The target is an SRPBCC family protein from Nocardioides: MAFDLSPVTDADFDPSTPGYHRIVIPANRPAADVWAALHGDSPLFWCRGIKRAVWTSARPHGTGATRTVTLANGLKVHERYFRWEESDALYVNAFSVESSNLPLFRRFGERYTVVPKAIGSELTWEFVAEPRLPGKKLFAKVLEHDLRKLASDTEKHFA

The starting design is an 88-residue minibinder: MKTSKEVAKEIIEKYRKKGESLVLTVDDLTVTITFHEDDSAEMETNDGDYTKSSNGPEFLAYVLVLMTSLGSKLAKSLLKEIYPEDFE

A model of the two together, with the target as the first chain:
Amino acid sequence: MAFDLSPVTDADFDPSTPGYHRIVIPANRPAADVWAALHGDSPLFWCRGIKRAVWTSARPHGTGATRTVTLANGLKVHERYFRWEESDALYVNAFSVESSNLPLFRRFGERYTVVPKAIGSELTWEFVAEPRLPGKKLFAKVLEHDLRKLASDTEKHFA
Amino acid sequence: MKTSKEVAKEIIEKYRKKGESLVLTVDDLTVTITFHEDDSAEMETNDGDYTKSSNGPEFLAYVLVLMTSLGSKLAKSLLKEIYPEDFE
């Protein structure tokens, strides 16, 4: 892999962090089912922008789990989870991308939070996506485009 | 086997030798990249973004990934030349 990324930590998932984004997706499924789908054998298969997502660590998954995601735009990222908590009231995990094949991000990480609701559940999907290179206006435009697609696909999947 | 950096440099030299900029268009957005002898590059967009980079090959790949995400077929084709394994 050609490019190492700087780490994202749990404290970085905050609106003041450069490149922070937050998507809230209502799901018409129990929280446990949403969580299972997000972390199954072919995670995120419903997302048009994701070509393939595969686990590279052994089950059961938890802190230290690794995953490789290949995007439709050719980007491949190697993710390491640094937080993984599951309970009846709350599912949460977070990863930081350690390396990538393309020089897109300086830092990239995600935090998934799934909570039960009176009907169904709610996924809160947070991102830290900092550009590696100048051209931040173009980067922001493309990121907004991609995140809107991701959100739409995921909302449909859990509708 | 050529590295991705070597392939990117070949693409850059093709444009430089012709005295041409690389122009990428998606819908109303036009991105123009000009490559220089010192391995640097400049990007200009028709919506007012202007950027320089001292690392032309890496900057090319960066812009190609971004424009591929927006649906540029030319950007995707050039990106496939640089990273063929990642599109198989």

The site on the target includes a helical stretch from Lys136 to Asp146, the loop leading into it (Arg132 to Gly135), and loops around Asn73 and Leu102. The binder faces it mainly with helix 2 and neighboring strands and loops. All structures and binding changes here are computed, and none is confirmed by measurement. Mutations always refer to the binder, and they carry forward only when a variant becomes the running best.

## Variant 1: L66F, M67F, F87V

Binder Leu66 sits among target Leu104, Leu138, Phe139 and Val142. Its helix 2 neighbor Met67 touches Leu138, and loop residue Phe87 meets Asn73 and Gly74. What do two new rings and a smaller loop residue do?

Result: The predicted effect is strongly negative. Both rings retain the old partners, but Val87 only grazes its own, and hydrogen bonds to target Gly135, Lys137 and Leu138 disappear. Crowding may displace the binder, though no single mutation can be blamed.

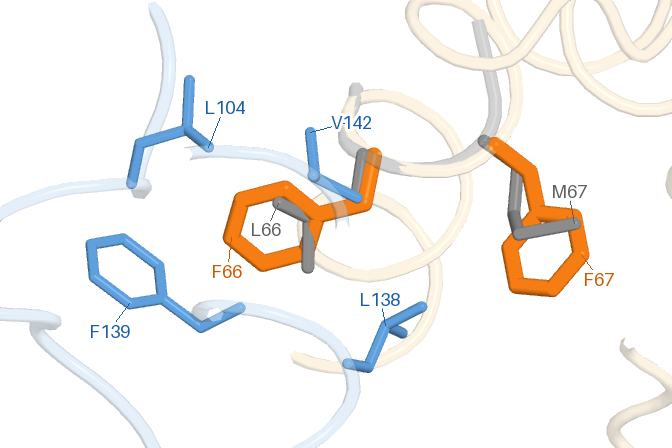
L66F and M67F beside target Leu104, Leu138, Phe139 and Val142, with old side chains gray, new ones orange and target residues blue. Each close-up shows one of several predicted models, with close polar atoms joined by dashes; the text goes by what most predictions agree on, which may be fewer bonds.

## Variant 2: S21D

Binder Ser21 lies in a loop without lasting target contact. Does a negative charge here matter?

Result: Predicted affinity is essentially unchanged, and Ser21 stays. Aspartate finds no steady partner either, which probably explains the indifference.

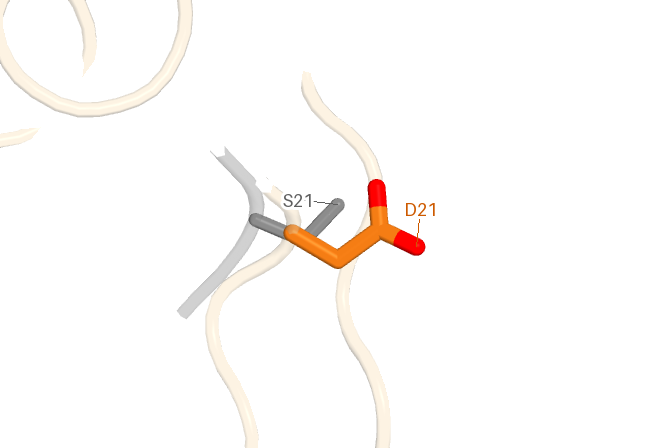
S21D, with no target residue near enough to draw.

## Variant 3: Y62H

On helix 2, binder Tyr62 rests against target Leu104 and Leu133 and hydrogen-bonds to the Leu133 backbone. How does a smaller ring compare?

Result: The computed effect is neutral, so Tyr62 remains. Histidine keeps both leucine contacts and bonds to the backbone of target Pro103 instead, while binder Glu88 loses its bond to Lys51. Either polar ring appears able to serve.

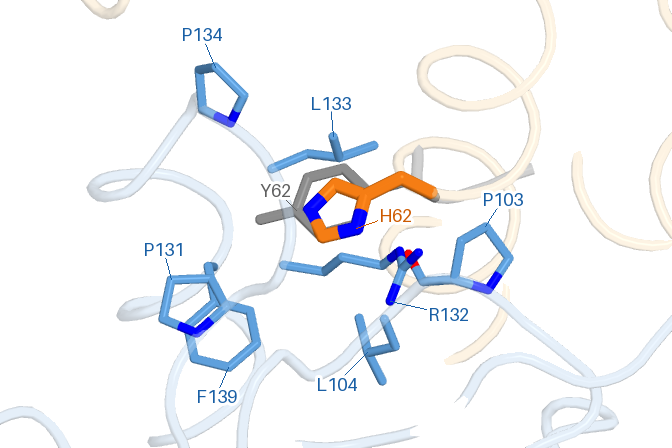
Y62H near target Pro103, Leu104, Leu133 and Phe139.

## Variant 4: L29A, L70P, F87L

Binder Leu29, on strand 2, brushes target Leu138 and Lys141. Leu70 on helix 2 lies against Val142 and His145, and Phe87 meets Asn73 and Gly74. What follows from shrinking them all?

Result: The variant is predicted to destabilize the complex greatly. Ala29 contacts Lys141, but Pro70 and Leu87 leave their old partners, and hydrogen bonds to Lys137 and Leu138 vanish. Proline lacks the backbone NH a helix relies on, making it a plausible but unisolated cause.

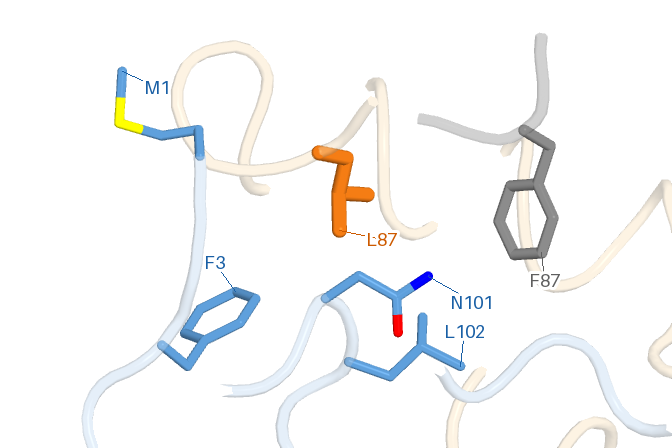
F87L near target Phe3, Asn101 and Leu102, with the old binder laid onto the new pose.

## Variant 5: F59P, V63I, L70V

Along helix 2, binder Phe59 touches target Leu133, Val63 skims Leu138, and Leu70 meets Val142 and His145. How does the helix respond to these replacements?

Result: Predicted affinity is far lower, and no reliable bound arrangement emerges. Contacts therefore offer no explanation, although proline and β-branched residues generally suit helices poorly.

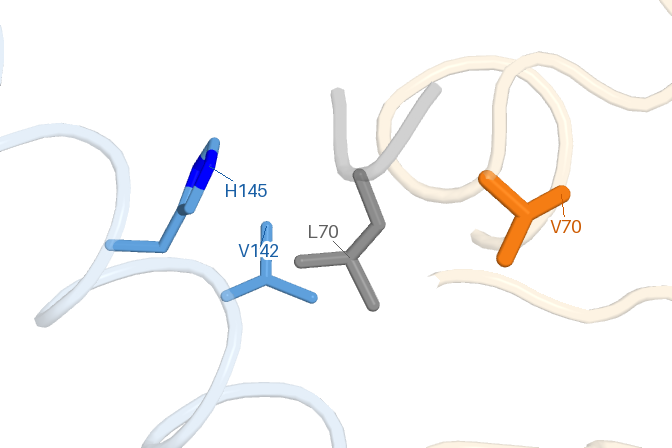
L70V beside target Val142 and His145, with the variant laid onto the earlier design's pose.

## Variant 6: L79F

Binder Leu79, on helix 3, makes only glancing contact with target Asn73 and Leu102. What does a larger side chain do here?

Result: The mutation is predicted to impair binding. Phenylalanine does reach Gly74 and Leu102, so the contacts do not account for the loss. The ring may fit poorly within the binder itself.

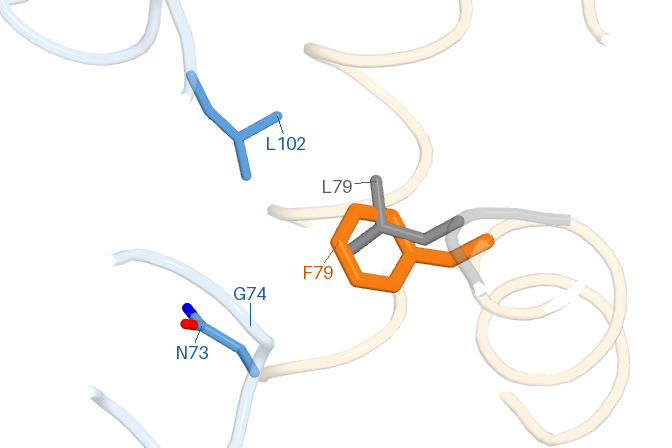
L79F near target Asn73, Gly74 and Leu102.

## Variant 7: E58W, S69I, D86Q

On helix 2, binder Glu58 touches target Phe3 and Pro103 and forms a salt bridge with Arg132, while Ser69 hydrogen-bonds to Asn73 and Asp146. Loop residue Asp86 pairs with Lys76 and bonds to Asn101. What happens when all become less polar?

Result: The combination is computed to be highly unfavorable. Trp58 lies against Pro103, Arg132 and Leu133, Ile69 against Asn73 and Val142, and Gln86 keeps the Asn101 bond. The salt bridges and serine's hydrogen bonds are gone, as is binder Thr51's bond to Gly135. Added nonpolar contact seemingly cannot compensate.

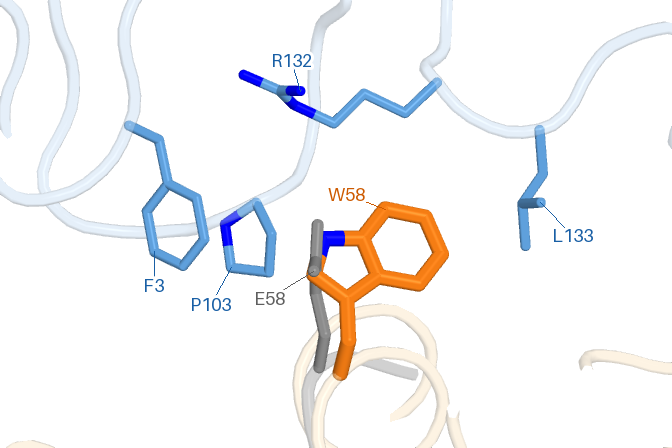
E58W among target Phe3, Pro103, Arg132 and Leu133.

## Variant 8: D49E

Binder Asp49, on strand 4, touches target Lys137 and hydrogen-bonds to the Leu138 backbone. What does an extra methylene change?

Result: The mutation is predicted to improve binding, and this variant becomes the running best. Glu49 contacts Gly135 and bonds to the backbones of Lys136, Lys137 and Leu138, although binder Thr51 loses its Gly135 bond. The first turn of a helix exposes unpaired NH groups, and the longer side chain probably positions its carboxylate to cap them better.

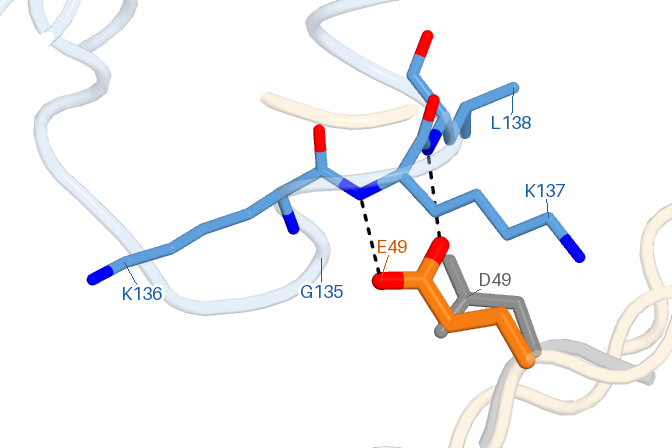
D49E beside target Gly135, Lys136, Lys137 and Leu138.

## Variant 9: D47G, E58W, E88R

Binder loop residue Asp47 bonds through its backbone to target Lys137 and pairs with Lys141. Glu58 now touches Phe3, and the backbone of terminal Glu88 bonds to Lys51. What comes of replacing these acids?

Result: Predicted affinity falls sharply. Gly47 loses steady contact, Trp58 meets Phe3 and Pro103, and Arg88 retains the backbone bond. Binder Tyr62 also loses its bond to Leu133. Removing negative charge near a lysine-rich surface may contribute, as may tryptophan's bulk.

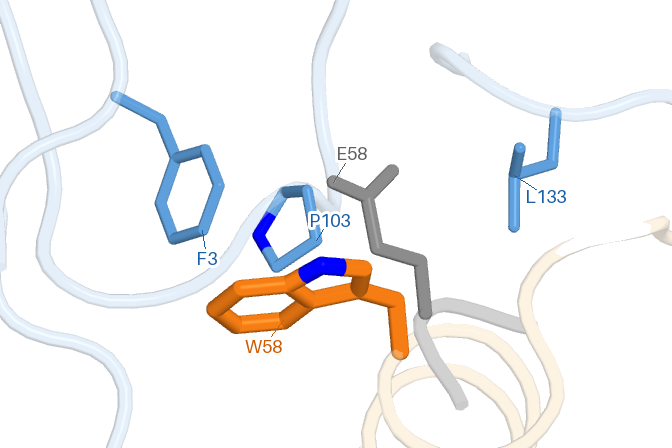
E58W near target Phe3, Pro103 and Leu133.

## Variant 10: D86F

In the running best, binder Asp86 hydrogen-bonds to target Asn101. How does an aromatic ring fare in this loop?

Result: The predicted effect is negligible, and Asp86 is kept. Phenylalanine gives up the bond but lies against Gly74, Asn101 and Leu102, while some contacts elsewhere shift. The gains and losses may simply cancel.

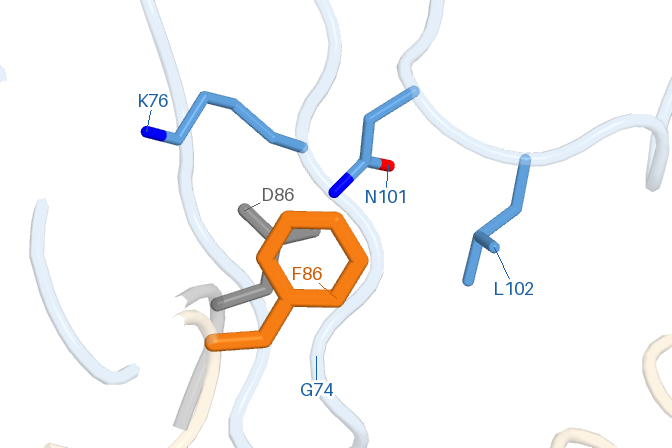
D86F near target Gly74, Lys76, Asn101 and Leu102.

## Variant 11: E49Y, S69Q, E88Y

Binder Glu49 bonds to the target backbone from Lys136 to Leu138, Ser69 to Asn73 and Asp146, and the Glu88 backbone to Lys51. What do larger, uncharged residues bring?

Result: The variant is predicted to impair binding severely. Gln69 and Tyr88 preserve their predecessors' hydrogen bonds, whereas Tyr49 merely rests against Lys137. Loss of the helix cap is the likeliest cause, though it is not isolated.

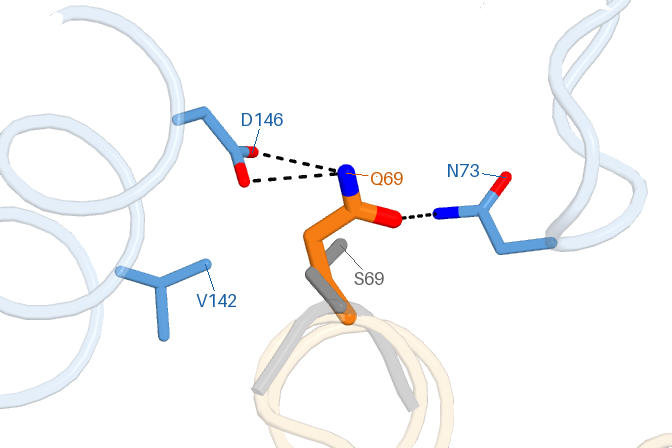
S69Q beside target Asn73, Val142 and Asp146.

## Variant 12: S4P, F59Y, D86S

Binder Ser4, on helix 1, grazes target Met1. Phe59 touches Leu133, and Asp86 bonds to Asn101. What do a proline and two hydroxyl groups do?

Result: The combination is predicted to stabilize the complex and becomes the running best. Tyr59 keeps the Leu133 contact, adds Pro134 and bonds to that proline's backbone. Ser86 retains the Asn101 bond and adds one to the Gly74 backbone, while Pro4 has no steady partner. The new hydrogen bonds plausibly help, but the credit cannot be divided.

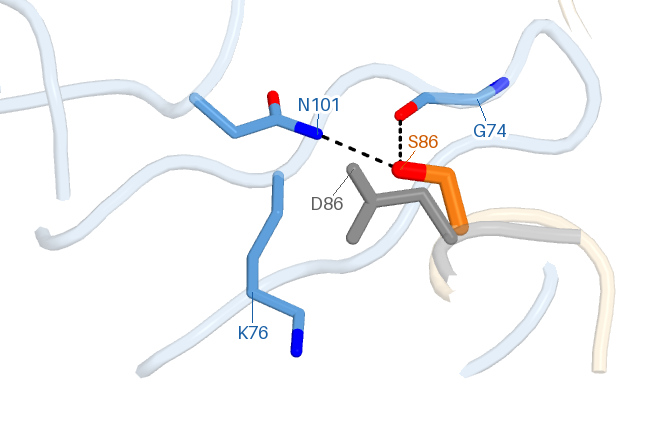
D86S near target Gly74, Lys76 and Asn101.

## Variant 13: E49K, V65K, F87Y

Binder Glu49 caps the target helix, Val65 on helix 2 nestles against Asn73, Leu102 and Leu104, and Phe87 meets Asn73 and Gly74. What is the effect of two lysines and a tyrosine?

Result: The predicted effect is heavily negative, and the binder cannot be placed with confidence. Chemistry suggests two liabilities: Lys49 cannot accept hydrogen bonds from backbone NH groups, and Lys65 would bring a charge against leucines.

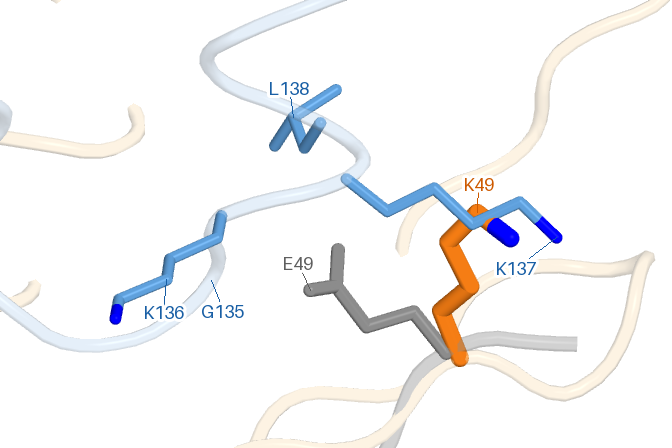
E49K near target Gly135 to Leu138, with the variant laid onto the earlier design's pose.

## Variant 14: D47G

Binder Asp47 now contacts the target through a bond from its own backbone to Lys137. What does glycine do on its own?

Result: Predicted affinity holds about level, and Asp47 stays. Gly47 has no lasting contact, so that bond seems dispensable. This hints that D47G alone does not explain variant 9, although the background differs.

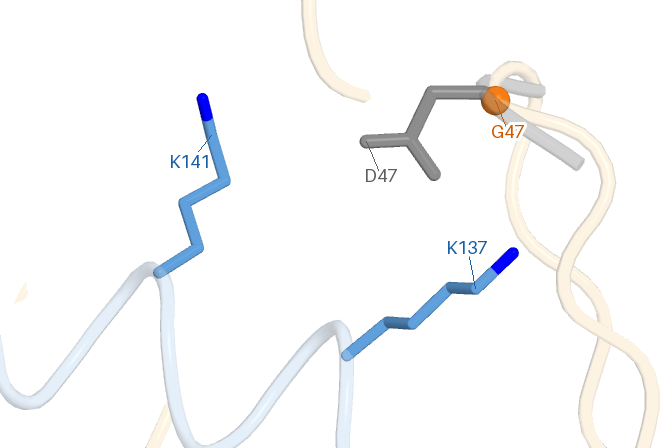
D47G near target Lys137 and Lys141.

## Variant 15: D47A, L70F, L79F

Binder Asp47 bonds to target Lys137, Leu70 lies against Val142 and His145, and Leu79 brushes Asn73 and Leu102. How does trimming the first and enlarging the others work out?

Result: The variant is computed to be very unfavorable, with no dependable binding geometry. L79F was already unfavorable alone, and Phe70 may add crowding, but there are no contacts to check this against.

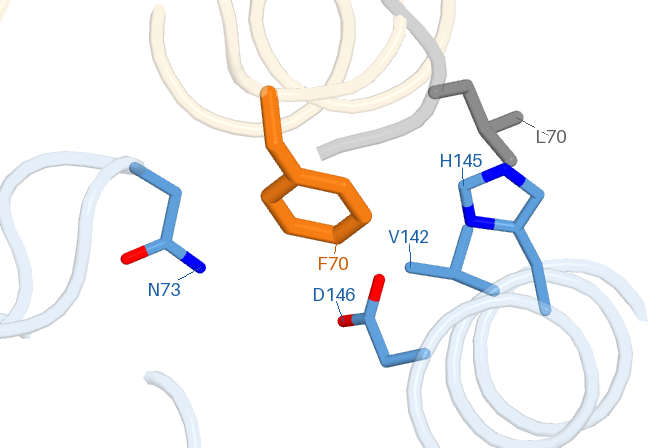
L70F near target Asn73, Val142, His145 and Asp146, with the variant laid onto the earlier design's pose.

## What the target wants

The overall best is variant 12, which carries S4P, D49E, F59Y and D86S: MKTPKEVAKEIIEKYRKKGESLVLTVDDLTVTITFHEDDSAEMETNDGEYTKSSNGPEYLAYVLVLMTSLGSKLAKSLLKEIYPESFE

Its interface is modelled with confidence, and its predicted binding is far better than that of the starting design.

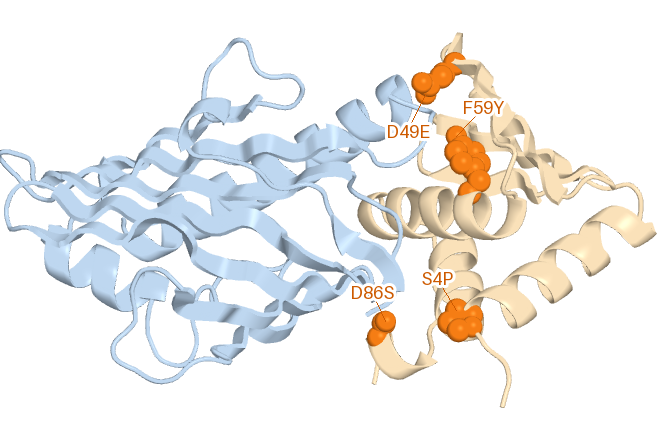
The final complex, with the target pale blue, the binder pale orange and side chains that differ from the start as orange spheres.

The predictions favor a nonpolar center, with binder Val31, Val65, Leu66 and Leu70 covering target Leu102, Leu104, Leu138, Phe139, Val142 and His145. Around it, they favor side chains that hydrogen-bond to the target backbone. The clearest case is glutamate at binder position 49, capping the helix that begins at Lys136. Tyr59 and Ser86 fit the same pattern, though they arrive together with Pro4. Position 62 accepts tyrosine or histidine, and Ser69 supplies a small polar partner for target Asn73 and Asp146. Positions 21, 47 and 86 tolerate the single substitutions tried.

The predictions disfavor phenylalanine at binder position 79. With less certainty, because these mutations come only in combinations, they also argue against proline in helix 2, extra bulk at 58, 66, 67 or 70, lysine at 65, a smaller residue at 87, and loss of the carboxylate at 49.